User: The target is Nucleotidyltransferase domain-containing protein.

Target sequence: MPDDILSTIKNTILDAASKKNVSIEKIILFGSRARGDYTHKSDWDVVIITTTPLKKPLFWDLYIEIKRELTKNKIPADIIIIPKSIFEKKKRVVGNVAYYANKEGKIIWRKSSKRSKDGLKKQKMTY

Starting minibinder: GITREELLERLKKKYEELEEEYGVDFKSLYLNIMIMIEDIEPTQEEADEIFKEFIEVFKKLVQ

A model of the two together, with the target as the first chain:
Amino acid sequence: MPDDILSTIKNTILDAASKKNVSIEKIILFGSRARGDYTHKSDWDVVIITTTPLKKPLFWDLYIEIKRELTKNKIPADIIIIPKSIFEKKKRVVGNVAYYANKEGKIIWRKSSKRSKDGLKKQKMTY
Amino acid sequence: GITREELLERLKKKYEELEEEYGVDFKSLYLNIMIMIEDIEPTQEEADEIFKEFIEVFKKLVQ
């Protein structure tokens, strides 16, 4: 039931972020689970892109809560948290986690825009 | 101060020791720190603080 696992990952991240008043830009699955070359023992590689940088205490509180909850659900996950500014800076740097998340990742959640319903019909772009 | 690479080597060795001792994967903890310091050269004080943070987070994850 991989869809149940992805929903659990997504909901765990969103619930923890909401509790701590952290704004999430998007959540990206990457690595073997995104490419389709995984085994049942493979980790779930997940990048969480926050809207703004987090100060260290909040960063670690968020990381610990997410990691603990996924461990309780027996989901072996590698959780990477980076701000949007760093993601945009590093997404073209070969060897960086942001590069692989951008190149081959699958967005499993994205923050909604109010204008996406009304104004983007003619200018929708697919990457 | 120590170099970023020396700090990362010490963290990796410690993470591998803890993984073997506790049987829990700490790779993402290491990766988050690596990303945090990717573009800086820490002072000795900063490196000591980062190592302490790693240990503190590790302790909270195994409780």

All structures and binding effects here are computational predictions, not measurements.

Does the binder mutant I35Y/E38N leave binding intact?

Reply: No, it is predicted to impair binding, so the starting design remains the parent sequence. Binder Y35 keeps the isoleucine's contacts with target I80, I82 and V97 and adds hydrogen bonds around N96. Binder N38, however, gives up the glutamate's salt bridge to target K90 and hydrogen bond to N96. That loss may outweigh the gains, or the tyrosine may itself fit poorly.

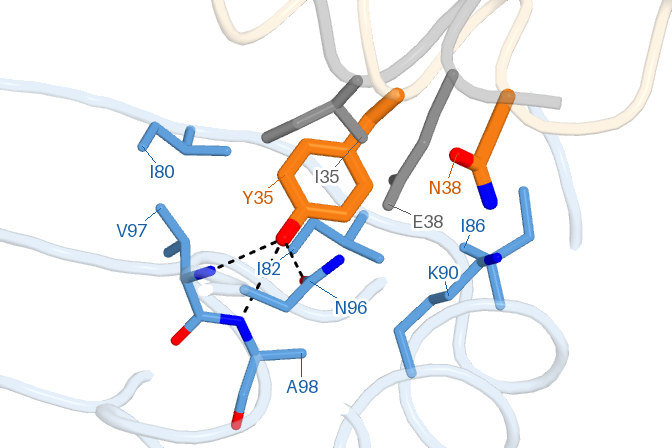
I35Y and E38N near target I80, I82, K90, N96 and V97, with old side chains gray, new ones orange and target residues blue. Each close-up shows one of several predicted models, with close polar atoms joined by dashes; only those that persist from model to model count as bonds in the text.

User: Estimate whether E38D/D39N/V57L improves, impairs, or maintains binding.

Reply: It likely impairs binding severely, and the prediction yields no reliable placement. In the parent sequence, E38 and D39 pair with target K90, while V57 rests against target W60, Y63 and I64. Shortening one acid and neutralising the other could weaken the charge pairing, but their effects cannot be separated from V57L.

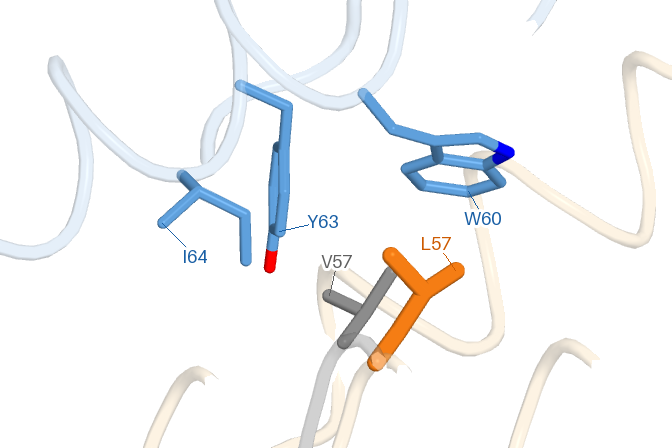
V57L beside target W60, Y63 and I64.

User: How would you characterise the impact of I33L/K60L/Q63Y on the bound state?

Reply: The modelled bound state is greatly destabilised, leaving the new contacts uncertain. Beforehand, binder I33 touches target W60, binder K60 meets target I64 and R68, and binder Q63 only grazes that arginine. No single substitution can be blamed.

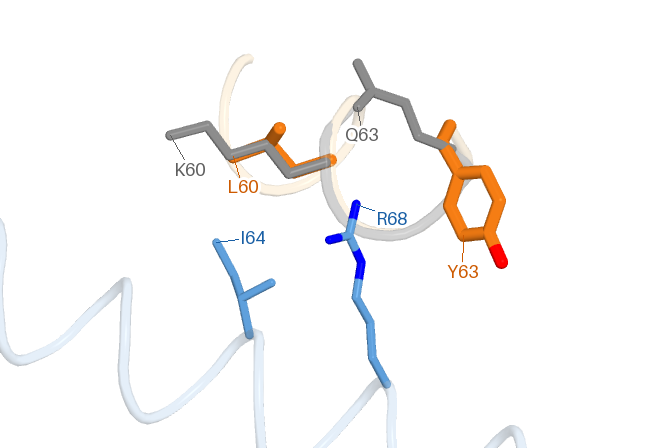
Binder K60L and Q63Y beside target I64 and R68.

User: Should L31V/M36W/V57I be considered a downgrade from the parent sequence?

Reply: Yes, a steep predicted downgrade, with no dependable binding arrangement. The original side chains cover target I80, F59, W60, Y63 and I64. A rigid tryptophan may fit against target F59 and W60 less easily than the binder's flexible M36.

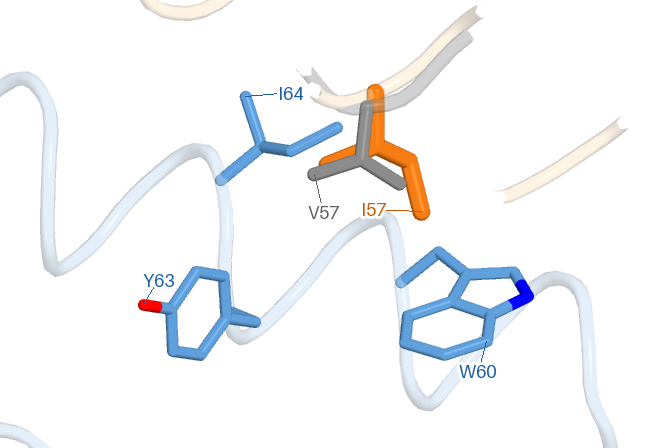
V57I with target W60, Y63 and I64.

User: State whether K27R/S28G/N32Q is favourable or unfavourable for binding.

Reply: Favourable in the prediction, and this mutant becomes the parent sequence. Binder R27 forms salt bridges with target D45 and D78, where lysine reaches only D78. Binder G28 loses the serine's hydrogen bond to target Y63 but bonds to D78 through its own backbone. The longer Q32 adds packing against target Y63 and I81, keeping a hydrogen bond to the I81 backbone while losing the one to I79. The extra reach of arginine and glutamine plausibly helps, though neither is tested alone.

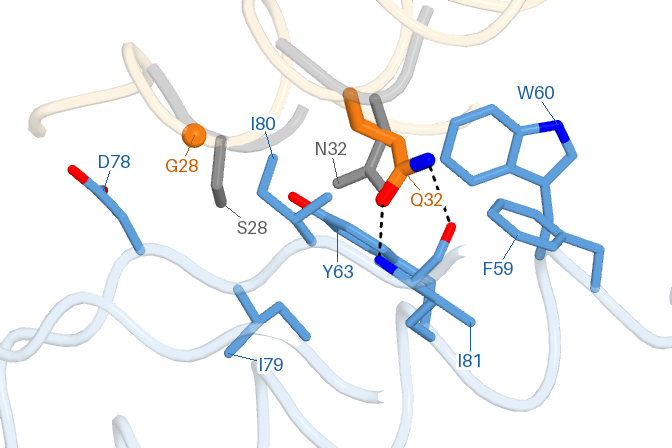
N32Q and S28G among target F59, W60, Y63 and D78 to I81.

User: Does G28I/L29Y leave binding intact?

Reply: No, predicted binding is badly impaired. Binder I28 lies against target D78 and I80 but lacks the glycine's backbone hydrogen bond. Binder Y29 still touches target Y63, yet loses the leucine's backbone bond to it and its contact with target W60. The larger side chains may keep the helix from seating properly.

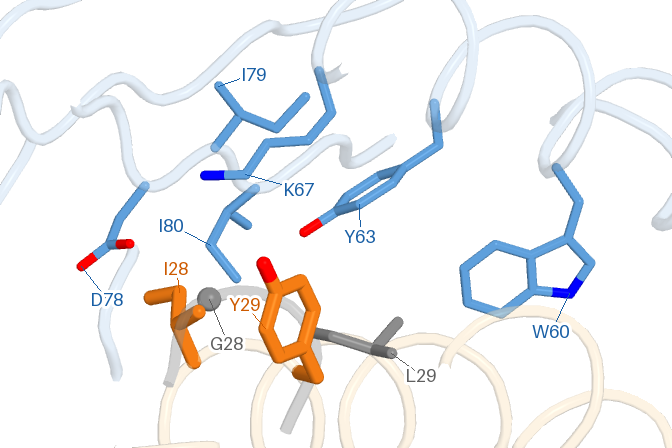
G28I and L29Y near target W60, Y63, D78 and I80.

User: Is G28K/I33L/I35M likely to improve, impair, or maintain binding?

Reply: It is expected to impair binding sharply. Binder K28 gains salt bridges to target D45 and D78, L33 still meets target W60, and M35 trades target I80 for I82. The backbone hydrogen bonds from binder positions 28 and 29 disappear, which may matter more than adding a partner for acids that binder R27 already engages.

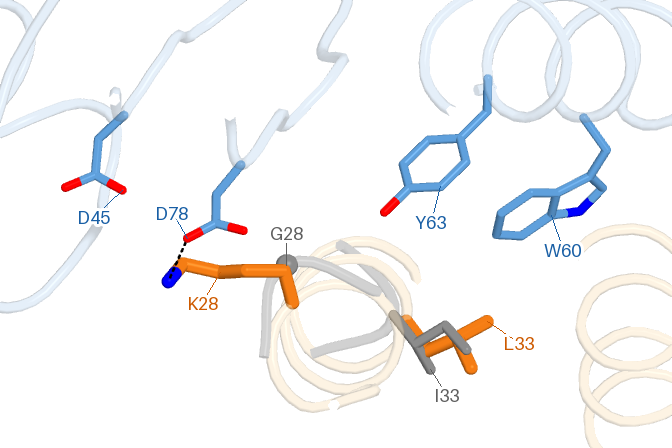
G28K and I33L with target D45, W60, Y63 and D78.

User: What does G28D/Q32N/V57I do to the bound state?

Reply: Its computed stability is essentially unaltered, and the parent sequence is retained. Binder D28 gains a salt bridge to target K67 and hydrogen bonds to Y63 and the I79 backbone, but sits near the negatively charged D78. Binder N32 loses packing against target W60, Y63 and I81, while binder I57 picks up that tyrosine. Gains and losses may cancel.

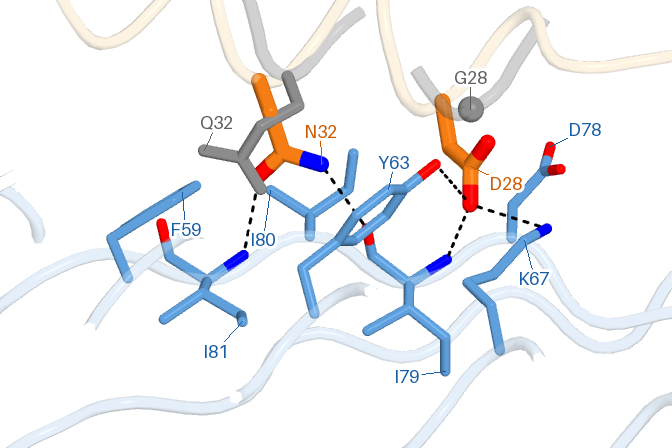
Q32N and G28D near target F59, Y63, K67 and D78 to I81.

User: Would E16A/Q32N count as a downgrade?

Reply: Yes, a large one in the prediction. Binder position 16, in the first helix, has no lasting target contact with either side chain. Shortening Q32 loses its packing against target W60 and Y63, and binder M36 also leaves that tryptophan. This suggests that glutamine's length matters and that the previous mutant's other substitutions compensate, although E16A could contribute indirectly.

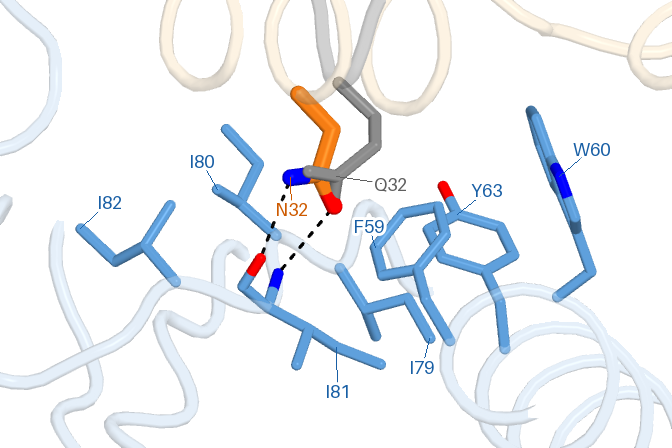
Q32N beside target F59, W60, Y63 and I79 to I82.

User: Is E9K/I33V/I35Y favourable or unfavourable?

Reply: Unfavourable for modelled binding. Binder position 9 lies outside the interface, and V33 keeps the contact with target W60. Binder Y35 exchanges target I80 and V97 for I82, I86 and N96. Both mutants carrying I35Y fall behind, hinting that this hydrophobic patch prefers the compact isoleucine.

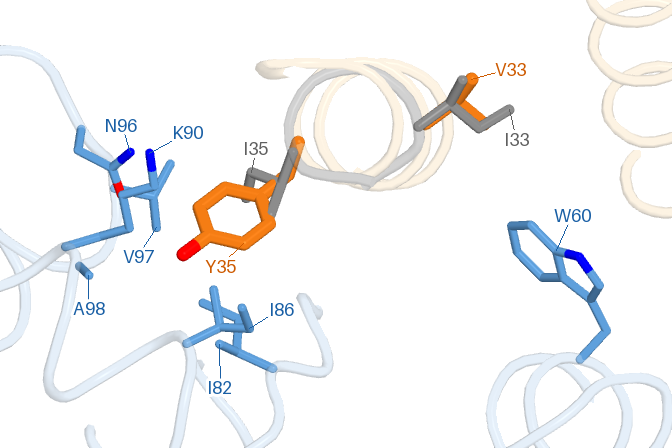
I35Y and I33V with target W60, I82, I86, N96 and V97.

User: Does binding stay intact with D39T/E53F?

Reply: No, it is predicted to suffer heavily, and the binder cannot be placed with confidence. In the parent sequence, D39 pairs with target K90 and E53 with target K56. Neither replacement can form a salt bridge, which is a plausible cause.

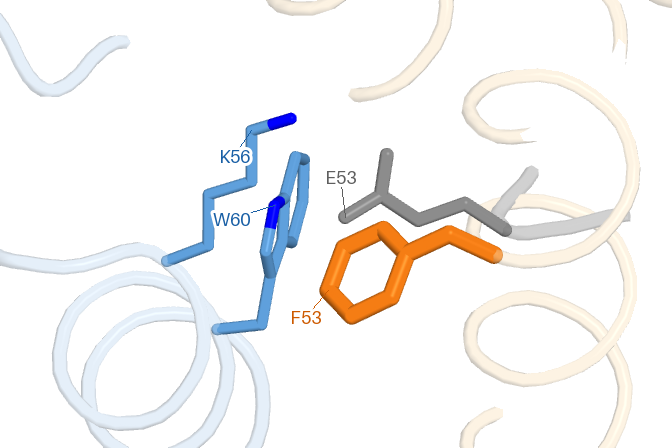
E53F beside target K56 and W60.

User: Estimate the effect of D25L/Q32I/L61M on binding.

Reply: A major impairment is expected. Binder L25 removes a negative charge near target D43 and D78 and adds packing, while M61 extends to target R68. But binder I32 cannot make the glutamine's hydrogen bond to the target I81 backbone, and binder M36 loses target F59 and W60. Gains at the edge apparently cannot repay these central losses.

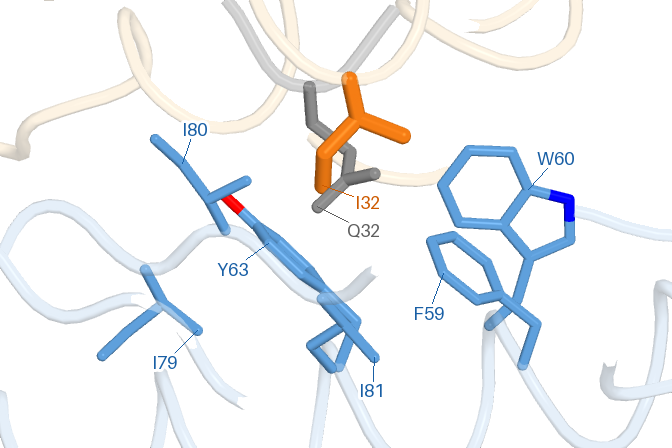
Q32I among target F59, W60, Y63 and I79 to I81.

User: How does V57M/Q63K affect the bound state?

Reply: It is destabilised in the model. Binder M57 touches target W60 and I64 just as valine does, and binder position 63 still only brushes target R68. Binder L29 loses its packing against target Y63, but otherwise the contacts offer little explanation.

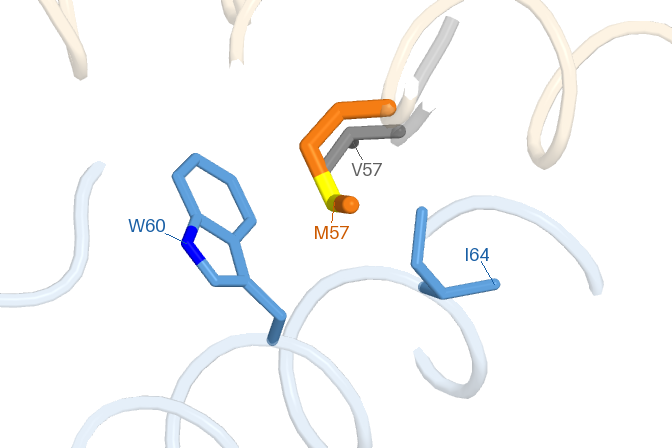
V57M against target W60 and I64.

User: Is L29N/I33V/I35L a downgrade from the parent sequence?

Reply: Yes, a substantial computed downgrade. Binder N29 keeps the leucine's contacts with target Y63 but loses W60, which binder V33 now scarcely reaches. Binder L35 retains target I80 and V97. Reduced hydrophobic cover over the tryptophan is a reasonable explanation.

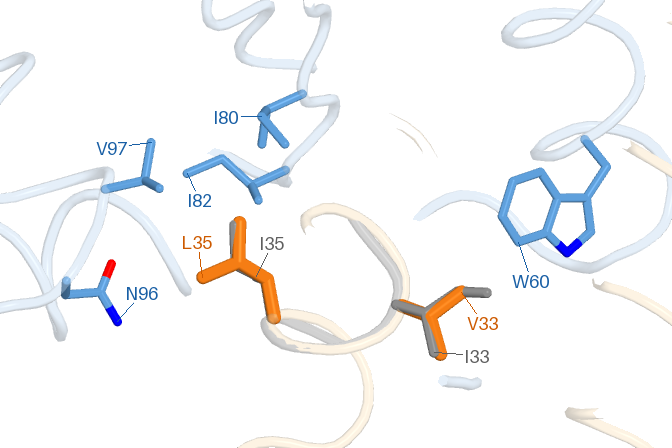
I35L and I33V near target W60, I80, I82 and V97.

User: State whether R27K/Q32P is favourable or unfavourable.

Reply: Strongly unfavourable by prediction, with no trustworthy bound structure. The mutant replaces the arginine that bridges target D45 and D78 and the glutamine that bonds to target I81. Proline also lacks a backbone amide hydrogen and may distort the binder's second helix.

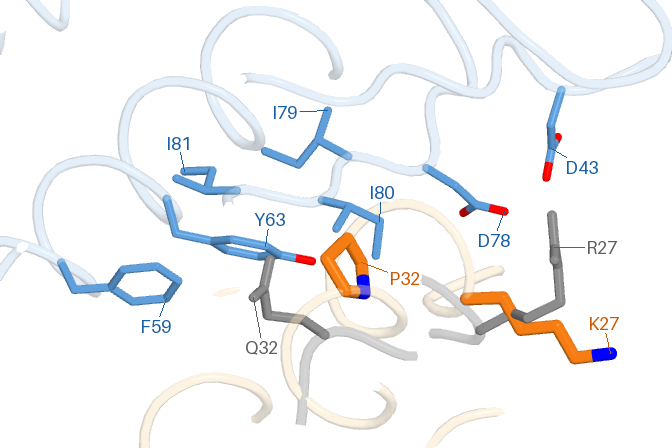
Q32P and R27K laid onto the parent's pose, near target D43, F59, Y63 and D78 to I81.

User: Does I33V/F51I leave binding intact?

Reply: Yes, and predicted binding improves, making this the new parent sequence. Binder V33 keeps the contact with target W60, while position 51 in the third helix makes no persistent target contact before or after. Elsewhere, binder F26 gains target K67, and binder D25 is no longer close to target D43 and D78. Altered packing within the binder may relieve that repulsion. I33V also appears in losing mutants, so it cannot simply take the credit.

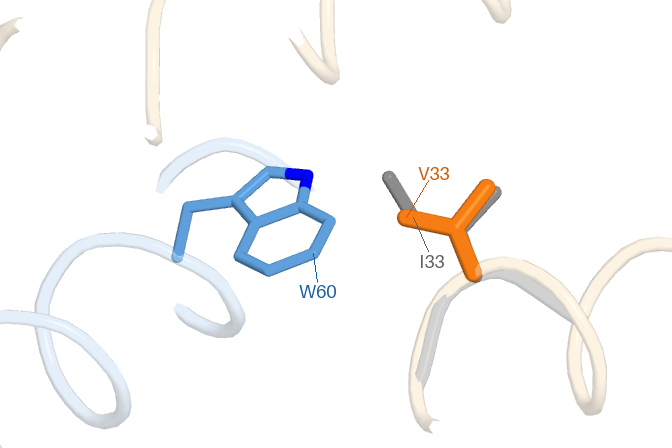
I33V beside target W60.

User: Would you expect I37T/E45K to improve, impair, or maintain binding?

Reply: It is expected to improve binding, and both substitutions join the parent sequence. Neither position 37 in the second helix nor 45 in the third steadily touches the target in either form. Binder E53 gains packing and a hydrogen bond with target W60, while binder E38 loses its salt bridge to target K90. The benefit seems indirect, and its source is unclear.

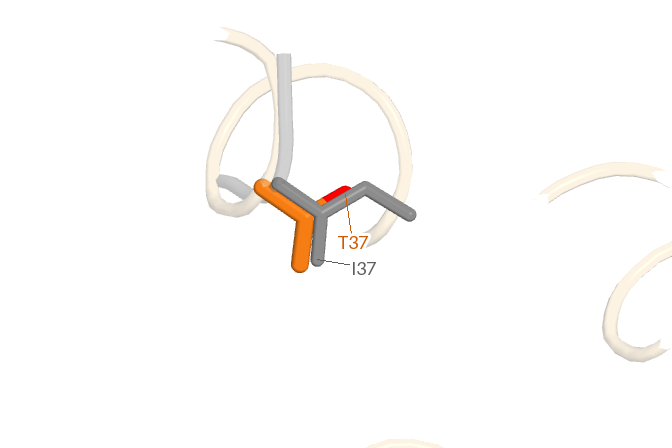
I37T, with no target residue close enough to draw.

User: How would you characterise the impact of E20K/V24I/Q44E on the bound state?

Reply: The predicted bound state is destabilised, so the parent sequence stands. These binder positions lie in the first helix, a loop and the third helix respectively. None engages the target consistently before or after, so the contacts do not explain the decline.

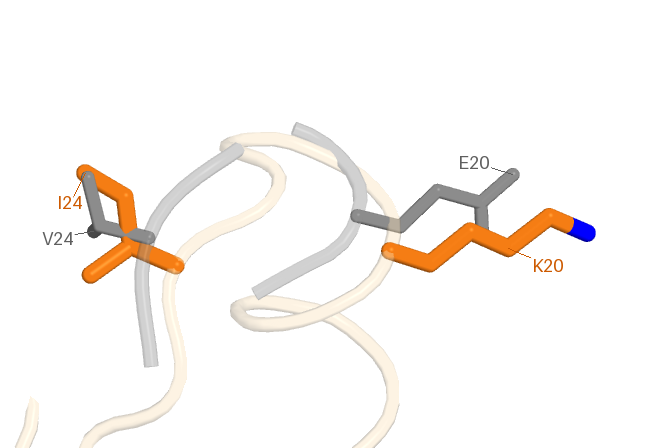
E20K and V24I, with no target residue near enough to show.

User: Which design is best overall, and what does this target want from a binder?

Reply: The best carries K27R, S28G, N32Q, I33V, I37T, E45K and F51I. Its interface is confidently modelled, and its predicted binding is far better than the starting design's.

Final sequence: GITREELLERLKKKYEELEEEYGVDFRGLYLQVMIMTEDIEPTQKEADEIIKEFIEVFKKLVQ

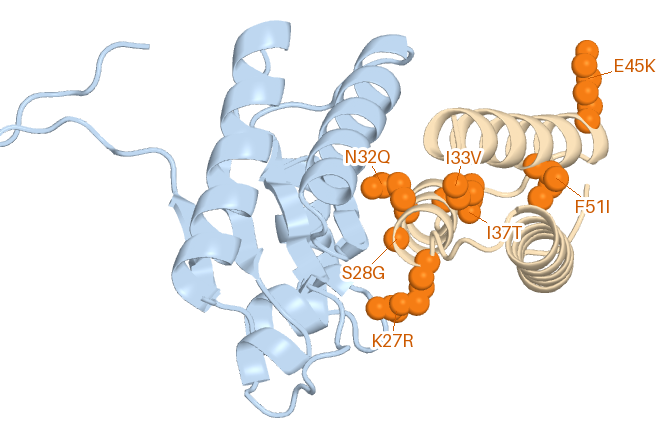
The whole final complex, with the target pale blue, the binder pale orange and side chains that differ from the start as orange spheres.

The predictions favour a helix laid across target F59, W60, Y63 and I80. At its centre, binder Q32 combines packing with a hydrogen bond to the target I81 backbone. Hydrophobic L29 and M36 on the binder cover the aromatic patch, while I35 meets target I80 and V97. From the binder's third helix, V57, K60 and L61 pack around target I64.

Complementary charges border this core: binder R27 pairs with target D45 and D78, binder D39 with target K90, and binder E53 with target K56. Glycine suits binder position 28, where its backbone bonds to the target, though aspartate is tolerated in one combination.

The predictions disfavour mutants that put isoleucine or proline at binder position 32, put isoleucine or lysine at 28, replace L29 or I35, or remove the acids facing the target's lysines. Extra contacts do not guarantee a gain, and positions outside the interface can matter. Because every mutant combines substitutions, these preferences for individual positions remain inferences.